Water makes a mixed protein surface hard to bind. Oily side chains are readily covered, but any charged group covered along with them gives up its water and needs a partner in return. This site on a polymerase nucleotidyl transferase domain-containing protein from Pseudomonadota has both kinds close together, and the binder facing them is an 84-residue miniprotein.

Target sequence: MTRSRLLEQLSALRPWLKSQGVTRMAVFGSHARDEAGPKSDIDLLVEFAPGRTPDLFAFAGLKLELERRLGAPVDLFTPNSLHPGLRERIEGSLIDA

Starting binder: QPVRYGGAEFRREGNKLIVVLHDFDPEDLDDERYRRTARAFERRGVRITFIFGGSEVEISAPSSDIIDDLERAMIRFVRRNFRQ

Predicted starting complex, target first:
Amino acid sequence: MTRSRLLEQLSALRPWLKSQGVTRMAVFGSHARDEAGPKSDIDLLVEFAPGRTPDLFAFAGLKLELERRLGAPVDLFTPNSLHPGLRERIEGSLIDA
Amino acid sequence: QPVRYGGAEFRREGNKLIVVLHDFDPEDLDDERYRRTARAFERRGVRITFIFGGSEVEISAPSSDIIDDLERAMIRFVRRNFRQ
């Protein structure tokens, strides 16, 4: 999937994601660089509103539903789940969706 | 073999993932959130069963690839800003 198509699909999903407590989302990795191959995961960073952070299983469910809706594997991150090396590498390459 | 991250313990048995929540409060879960979560899993062919009011959860699927991916995602989620 190209970056443009992914951003279009995420834009269409924004109302639903907001209903799930997501306040901000950004793409990084191969999709953000428009270098994704057929087997590339969609690397997606999401932030939740205060008091809306899902429990562990709701988070896993959100990942599964995103994968179903996008038709591709999704690697779902929160700011707190980024290890320092990854956080530094992607800081300048995040594409807001 | 069981692996522990924060208040959650993860154990793998083939295509089955067992998650035990040691700091679980049953009042933190409601029926609508349960149903929404279960529907998301079922739509992907993944069974989720809440045991002991939700303090233990069994997740299973026909293939280990989905379970491997879910296990990795869940472990990463509980390691938020983890300090030793």
């Amino acid at each position: 999937m190209t970056r443009s198509r992914l951003l279009e699909q995420l834009s269409a999903l924004r109302p639903w994601l907001k209903s799930q407590g997501v306040t901000r989302m950004a793409v990084f990795g191969s999709h953000a660089r428009d270098e994704a191959g057929p087997k590339s995961d969609i690397d997606l960073l999401v932030e939740f509103a205060p008091g809306r952070t899902p429990d562990l299983f709701a988070f896993a469910g959100l990942k599964l539903e995103l994968e179903r809706r996008l038709g591709a594997p999704v690697d779902l991150f929160t700011p707190n789940s980024l290890h320092p090396g990854l956080r530094e590498r992607i800081e300048g390459s995040l594409i807001d969706a | 073999q069981p692996v522990r991250y924060g208040g959650a313990e993860f154990r793998r048995e083939g295509n089955k993932l067992i998650v035990v929540l040691h700091d679980f409060d049953p009042e933190d879960l409601d029926d609508e959130r349960y149903r929404r979560t279960a529907r998301a899993f079922e739509r992907r062919g993944v069974r989720i069963t809440f045991i002991f009011g939700g303090s233990e959860v069994e997740i299973s699927a026909p293939s280990s690839d989905i379970i491997d991916d879910l296990e990795r995602a869940m472990i990463r989620f509980v390691r938020r800003n983890f300090r030793q």

All structures and shifts in binding here come from a computer model that predicts and assesses interfaces, and none is measured. Each design makes changes to the running best, which at first is the starting binder.

Q: What does Phe77Tyr do in the binder's second helix?

A: It ranks about the same, and is not kept. Either ring lies against the target's Leu56, Phe59 and Thr78. The added hydroxyl forms a hydrogen bond to the backbone of target Pro54, which may only repay the cost of taking it out of water.

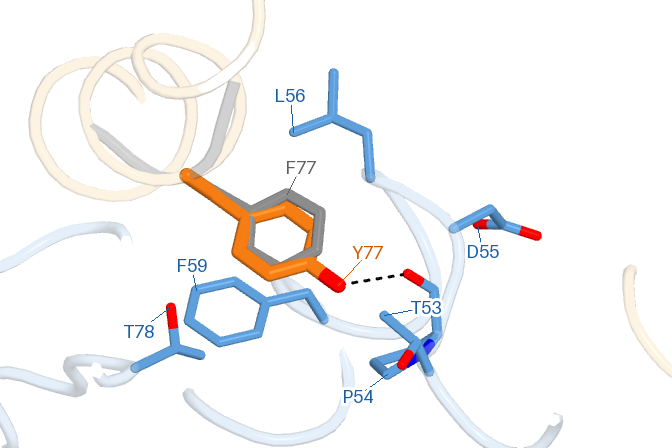
Phe77Tyr near target Pro54, Leu56 and Phe59, with the old side chain gray, the new one orange and target residues blue. In every panel, a dashed line is a polar contact in that particular model; the text counts only contacts that most of the models share.

Q: How does reversing a charge on that helix, Arg80Asp, fare?

A: Predicted binding is essentially unchanged, so arginine stays. Arginine touches the target's Asn80, while aspartate contacts and hydrogen-bonds with both Asn80 and Ser81. That opposite charges do equally well suggests a permissive position.

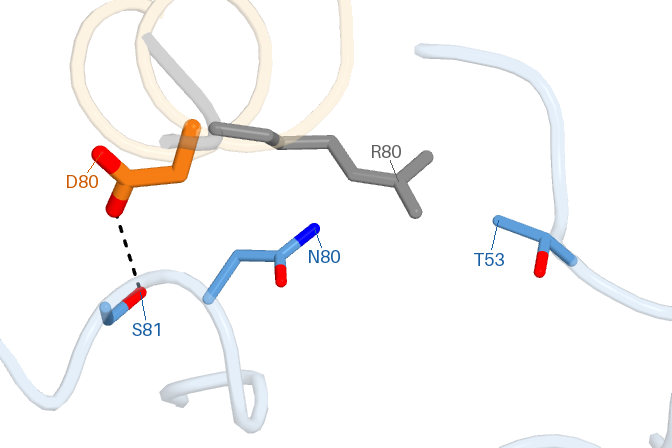
Arg80Asp beside target Thr53, Asn80 and Ser81.

Q: What comes of combining Phe41Met, Asp69Gln, Ala73Gln and Arg76Asn across the two helices?

A: The design ranks far worse, and the model cannot place it reliably on the target. It gives up a ring that covered target Ala60, Gly61 and Leu64, along with the charges that paired binder Asp69 with target Lys63 and binder Arg76 with target Asp75. No single change can be blamed.

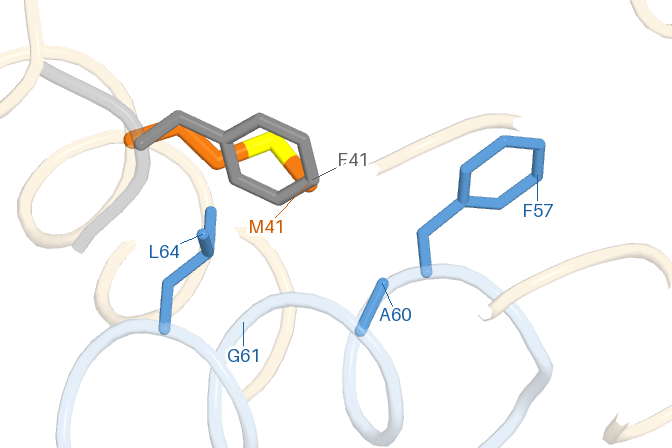
Phe41Met with target Phe57, Ala60, Gly61 and Leu64.

Q: And Leu21Phe, Arg43Val, Ile48Leu and Ala73Glu together?

A: These are computed to be strongly unfavorable, leaving the bound arrangement uncertain. In the running best, the binder's strand residues Leu21 and Ile48 touch target Phe57, Arg43 pairs with target Glu65, and Ala73 meets target Lys63. Reshaping the pocket for that ring while removing a salt bridge may be too disruptive.

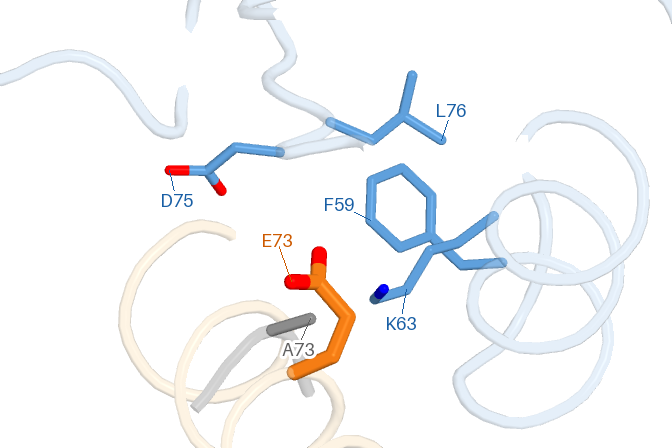
Ala73Glu near target Phe59, Lys63, Asp75 and Leu76.

Q: Where do Val57Leu, Leu70Ile, Arg76Lys and Asn81Leu leave the binder?

A: It is predicted to bind much more weakly, with no dependable complex. Originally, binder Val57 touches target Phe57, Leu70 meets target Lys63 and Leu64, and the loop residue Asn81 grazes target Asn80. Apart from Asn81Leu, the changes preserve chemical class, so exact shape may matter here.

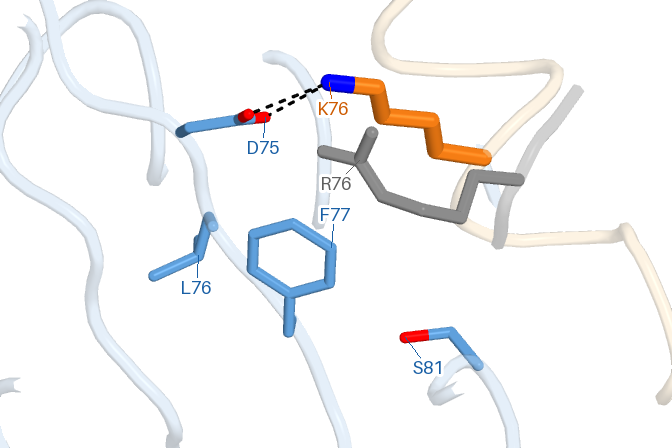
Arg76Lys beside target Asp75, Leu76, Phe77 and Ser81.

Q: What is the effect of Phe41Trp, Arg44Glu, Ile48Phe and Val57Leu?

A: This set ranks far worse, and its position on the target is unresolved. The larger side chains could crowd the space around the target's Phe57 and Ala60. Binder Arg44 also had a salt bridge to target Glu67, which a glutamate would be expected to repel.

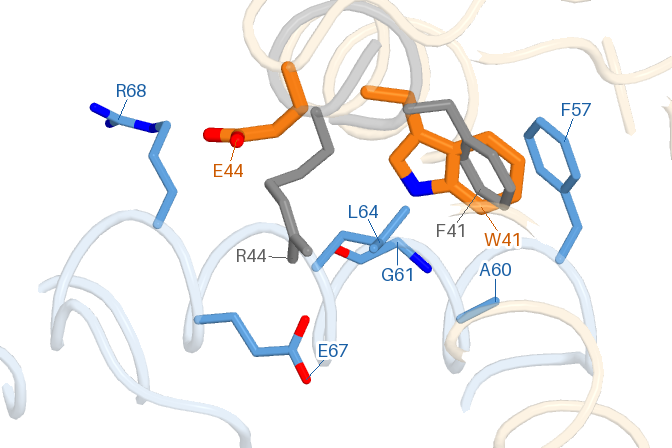
Phe41Trp and Arg44Glu with target Phe57, Leu64, Glu67 and Arg68.

Q: How about Phe10Trp and Leu21Thr in the strands, with Arg33Asn and Arg36His in the first helix?

A: Much weaker binding is predicted, without a trustworthy structure to inspect. Binder Phe10 and Leu21 had covered target Leu56 and Phe57 respectively, while Arg33 paired with target Asp55 and Arg36 hydrogen-bonded to target Gln20. Oily and polar contacts are altered at once, so their effects cannot be separated.

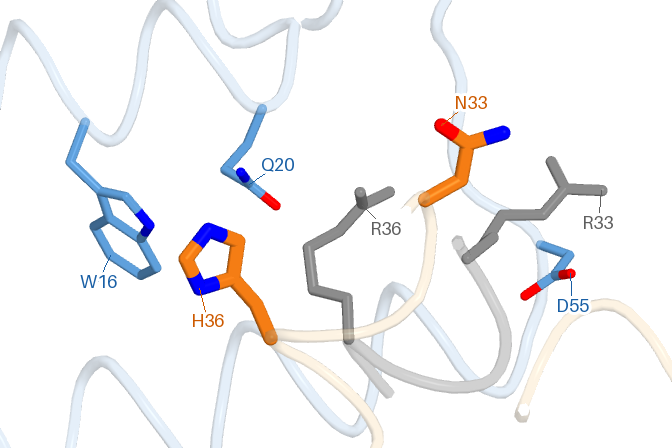
Arg33Asn and Arg36His near target Trp16, Gln20 and Asp55.

Q: What does Arg76Leu do by itself?

A: It ranks far worse. Arginine reaches from the second helix to a target strand, forming a salt bridge with Asp75 and a hydrogen bond to the backbone of Leu76, and it rests against target Phe77 and Ser81. The binder's new leucine only skims those last residues and cannot supply the polar interactions, which probably explains the drop.

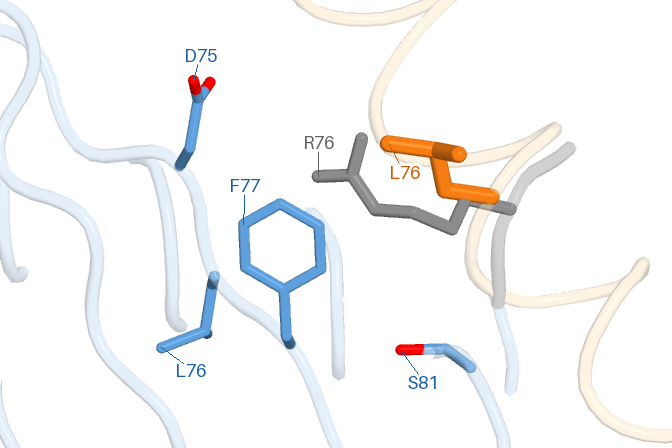
Arg76Leu facing target Asp75, Leu76, Phe77 and Ser81.

Q: What happens with Thr37Tyr, in the first helix?

A: The change is computed to be unfavorable. Threonine touches the target's Phe57, whereas tyrosine lies along Gly61, Leu62 and Glu65 and hydrogen-bonds to Gln20. Binder Ile48 also loses touch with target Phe57, so enclosing that ring appears to be worth more than the new contacts.

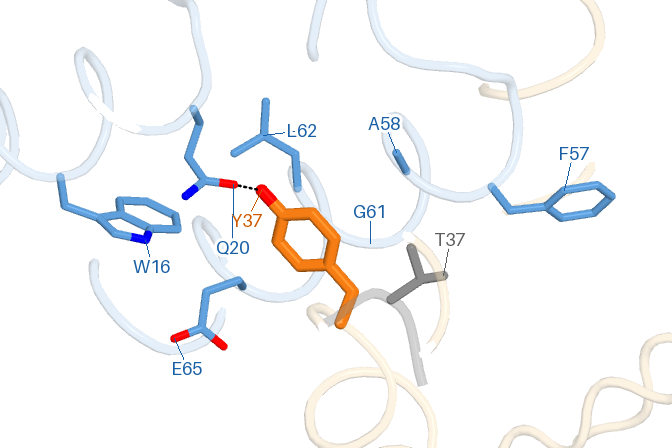
Thr37Tyr among target Gln20, Phe57, Gly61, Leu62 and Glu65.

Q: How does Arg76Gly compare?

A: This design is predicted to bind far more weakly. With no side chain, the position keeps no consistent contact with the target, and binder Phe77 slips off target Thr78, as it did with Arg76Leu. Glycine may also loosen the helix, but the missing arginine interactions are the simplest shared explanation.

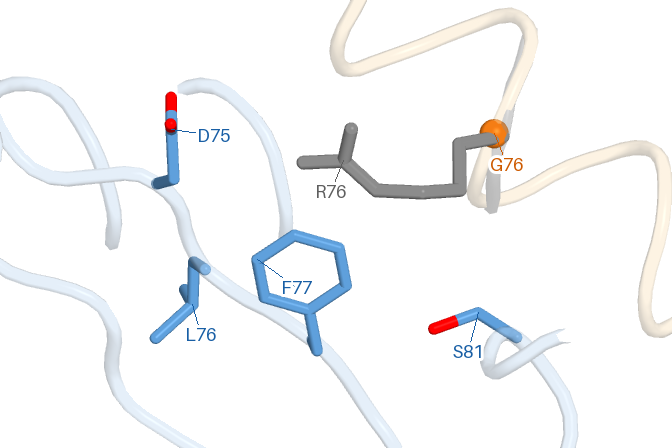
Arg76Gly opposite target Asp75, Leu76, Phe77 and Ser81.

Q: What follows from Met74Tyr, in the second helix?

A: It ranks far worse, and no reliable bound structure emerges. Methionine's flexible chain fits against the target's Leu56, Phe57 and Ala60. A rigid ring with a polar tip plausibly suits this oily space poorly.

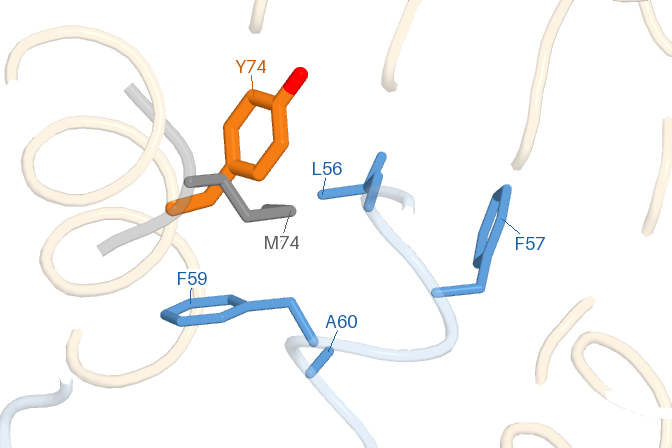
Met74Tyr with target Leu56, Phe57, Phe59 and Ala60.

Q: And Met74Leu at the same position?

A: This too is computed to be strongly unfavorable. Leucine still meets target Leu56 and Ala60 but no longer reaches Phe57, and binder Arg76 loses its hydrogen bond to the target backbone. Taken with the tyrosine result, this suggests that methionine's long, unbranched shape matters as well as its oiliness.

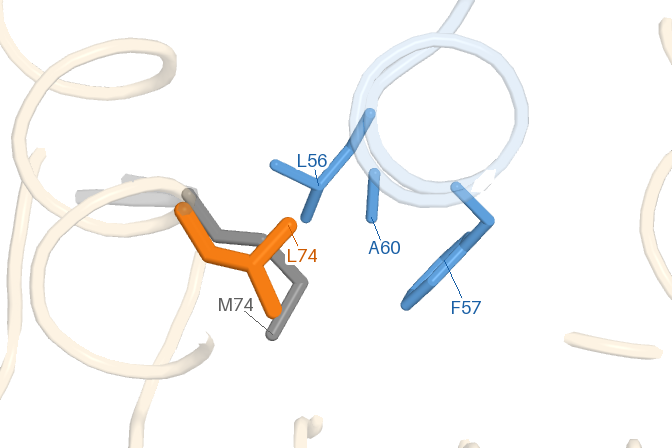
Met74Leu beside target Leu56, Phe57 and Ala60.

Q: How does Phe41Trp fare on its own?

A: Predicted binding is much weaker. Tryptophan retains phenylalanine's contacts with target Ala60, Gly61 and Leu64, and adds Phe57. However, binder Ile59 parts from target Phe57, and binder Arg76 again loses its hydrogen bond. The larger ring may be wedging the surfaces out of fit.

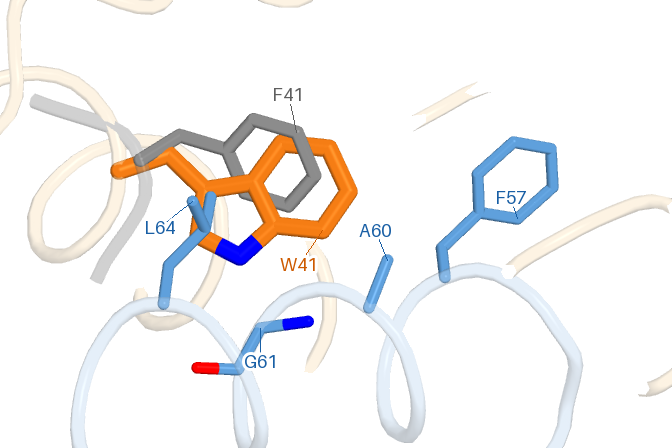
Phe41Trp against target Phe57, Ala60, Gly61 and Leu64.

Q: What does Ala40Val do in the first helix?

A: It ranks better and becomes the running best. Valine, like alanine, sits over the target's Gly61, where the lack of a side chain leaves room. Elsewhere, binder Phe50 now touches target Phe57, Ile66 reaches target Leu64, and Arg44 hydrogen-bonds to that leucine's backbone. A snugger overall fit may outweigh the loss of binder Arg80's contact with target Asn80 and of binder Arg76's hydrogen bond. Losing that bond is therefore unlikely to explain the earlier drops by itself.

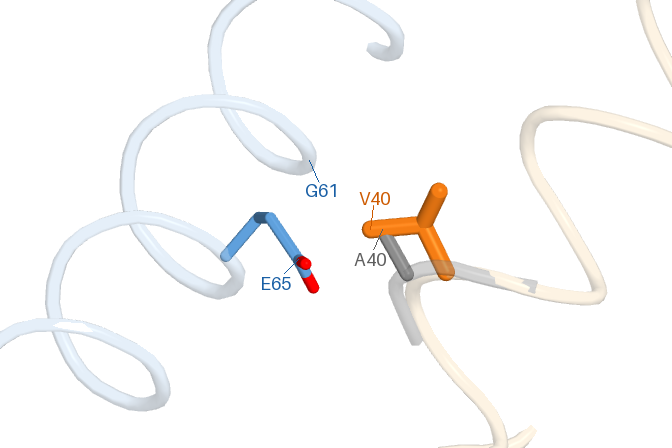
Ala40Val near target Gly61 and Glu65.

Q: With Val40 carried forward, what comes of Arg43His?

A: The design ranks far worse. Arginine forms a salt bridge with target Glu65, despite lying close to the positive Arg68. The shorter, mostly neutral histidine hydrogen-bonds to target Glu67 instead, and the newly gained links from binder Arg44 and Ile66 to target Leu64 disappear. The salt bridge seems worth the nearby repulsion.

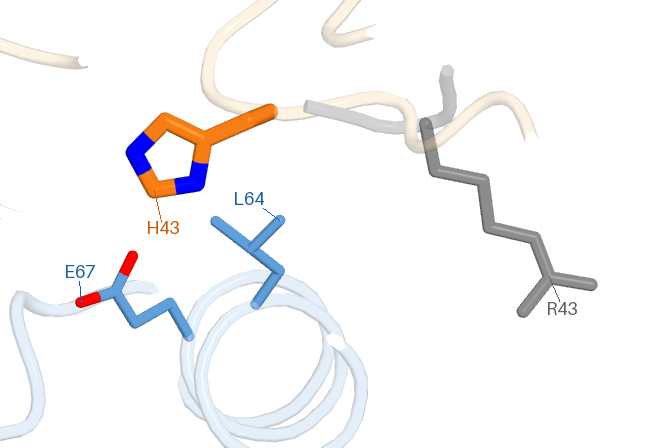
Arg43His with target Leu64 and Glu67, the old binder overlaid on the new pose.

Q: What about an aromatic side chain in the second helix, Arg76Trp?

A: Far weaker binding is predicted. For all its size, tryptophan only brushes the target's Ser81. Target Asp75 loses its salt bridge to this position and now has the binder's negative Asp69 nearby. As with leucine and glycine, the likely deficit is a positive charge with long reach.

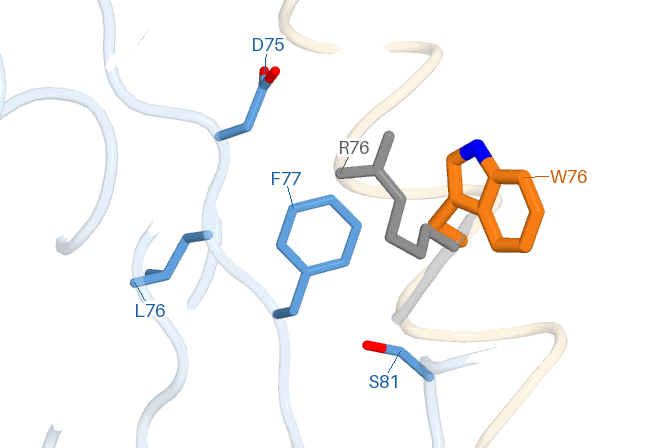
Arg76Trp beside target Asp75, Leu76, Phe77 and Ser81.

Q: How do Phe10Val, Phe41Val, Phe50Asp and Val57Trp do as a group?

A: They are computed to be highly unfavorable, and the model settles on no convincing complex. The binder loses rings that touched target Leu56, Leu64 and Phe57, while the pocket around target Phe57 receives both a charge and a bulky tryptophan. Any of these could disturb the interface or the binder's own fold.

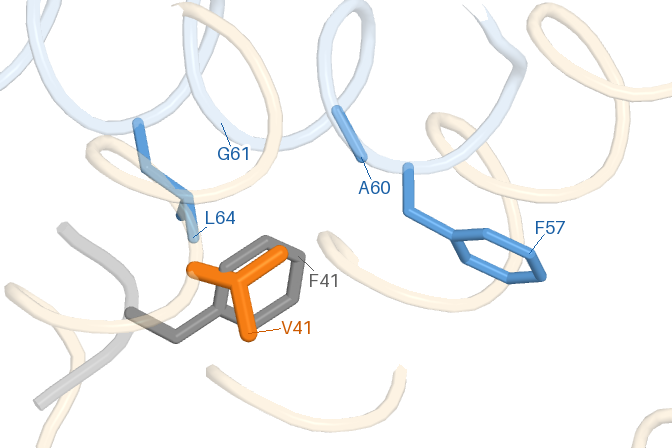
Phe41Val with target Phe57, Ala60, Gly61 and Leu64, the variant overlaid on the earlier design's pose.

Q: And the group Phe41Tyr, Ala73Leu, Phe77Tyr and Val78Ala?

A: This design is predicted to bind more tightly, and all its changes pass into the running best. Where alanine touched only target Lys63, binder Leu73 also reaches the target's Phe59, Ala60 and Leu76, apparently filling a nonpolar hollow. Binder Tyr41 gives up target Ala60, keeps Gly61 and Leu64, and both touches Phe57 and hydrogen-bonds to its backbone. Binder Tyr77 bonds to the backbone of target Pro54, while Ala78 retains only a glancing contact with target Leu56.

Elsewhere, binder Arg76 recovers its hydrogen bond and Asp69 loses its salt bridge to target Lys63. Phe77Tyr alone was neutral in the starting binder, which hints that the gain involves the other changes, but none can be singled out.

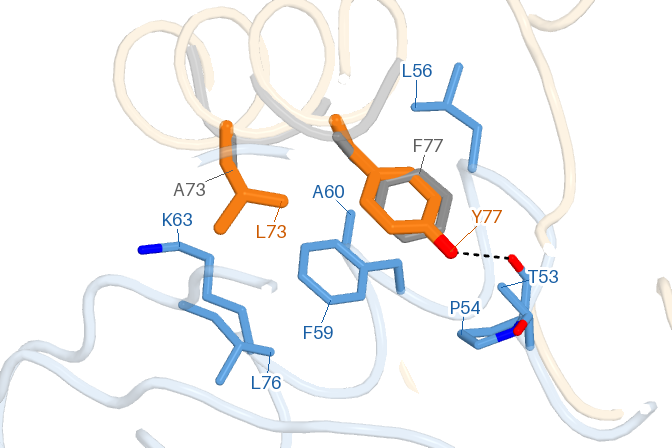
Phe77Tyr and Ala73Leu among target Pro54, Leu56, Phe59, Ala60, Lys63 and Leu76.

Q: What does Leu73Asp do to this running best?

A: It ranks worse, so leucine stays. Aspartate gains a salt bridge with target Lys63 and a hydrogen bond to the backbone of target Leu76, but abandons Phe59 and Ala60 and sits near the target's negative Asp75. The new polar bonds probably fail to cover the lost packing, the repulsion and the cost of shedding water.

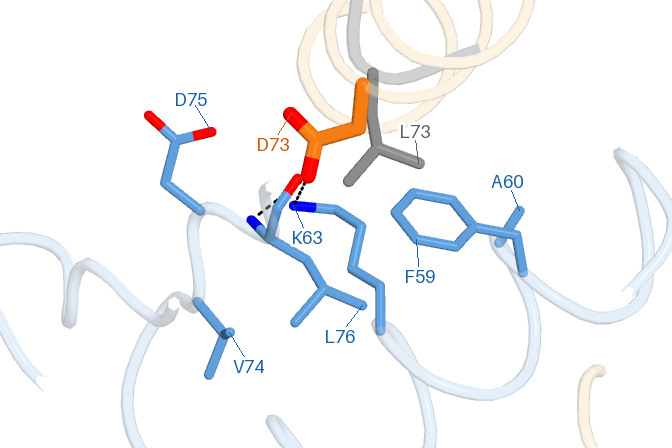
Leu73Asp near target Phe59, Ala60, Lys63, Asp75 and Leu76.

The best design overall carries Ala40Val, Phe41Tyr, Ala73Leu, Phe77Tyr and Val78Ala. It ranks better than the starting binder, and its interface is predicted with confidence.

Final binder: QPVRYGGAEFRREGNKLIVVLHDFDPEDLDDERYRRTARVYERRGVRITFIFGGSEVEISAPSSDIIDDLERLMIRYARRNFRQ

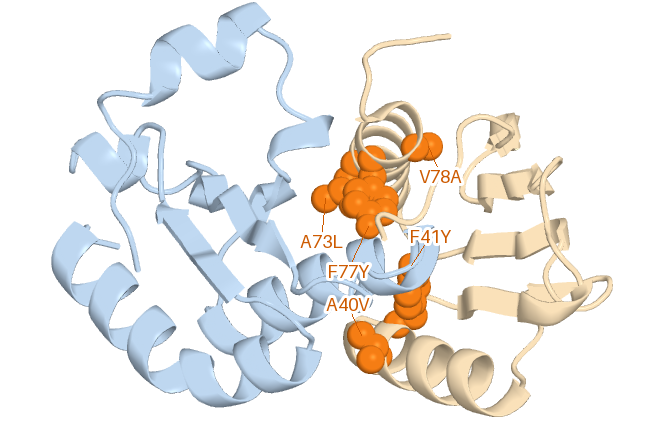
The final complex, with the target pale blue, the binder pale orange and side chains that differ from the start as orange spheres.

The predictions favor a closely fitted oily cradle for the target's Leu56 and Phe57. The binder's strands supply it through Phe10, Val19, Leu21, Ile48, Phe50, Val57 and Ile59, joined from the helices by a small Thr37 and a flexible Met74. Along the target helix from Phe59 to Leu64, the preferred binder has valine at 40, phenylalanine or tyrosine at 41, and leucine at 73, though the support for Tyr41 comes only from a combined change.

Around that center, the predictions favor long, positive side chains: binder Arg76 for target Asp75, and binder Arg43 for target Glu65. Binder position 77 accepts phenylalanine or tyrosine, and 80 accepts arginine or aspartate. The changes to avoid, as modelled, are removing the charge at 43 or 76, placing tyrosine at 37 or tryptophan at 41, swapping Met74 for a branched or aromatic residue, and trading the nonpolar contacts of Leu73 for a negative charge.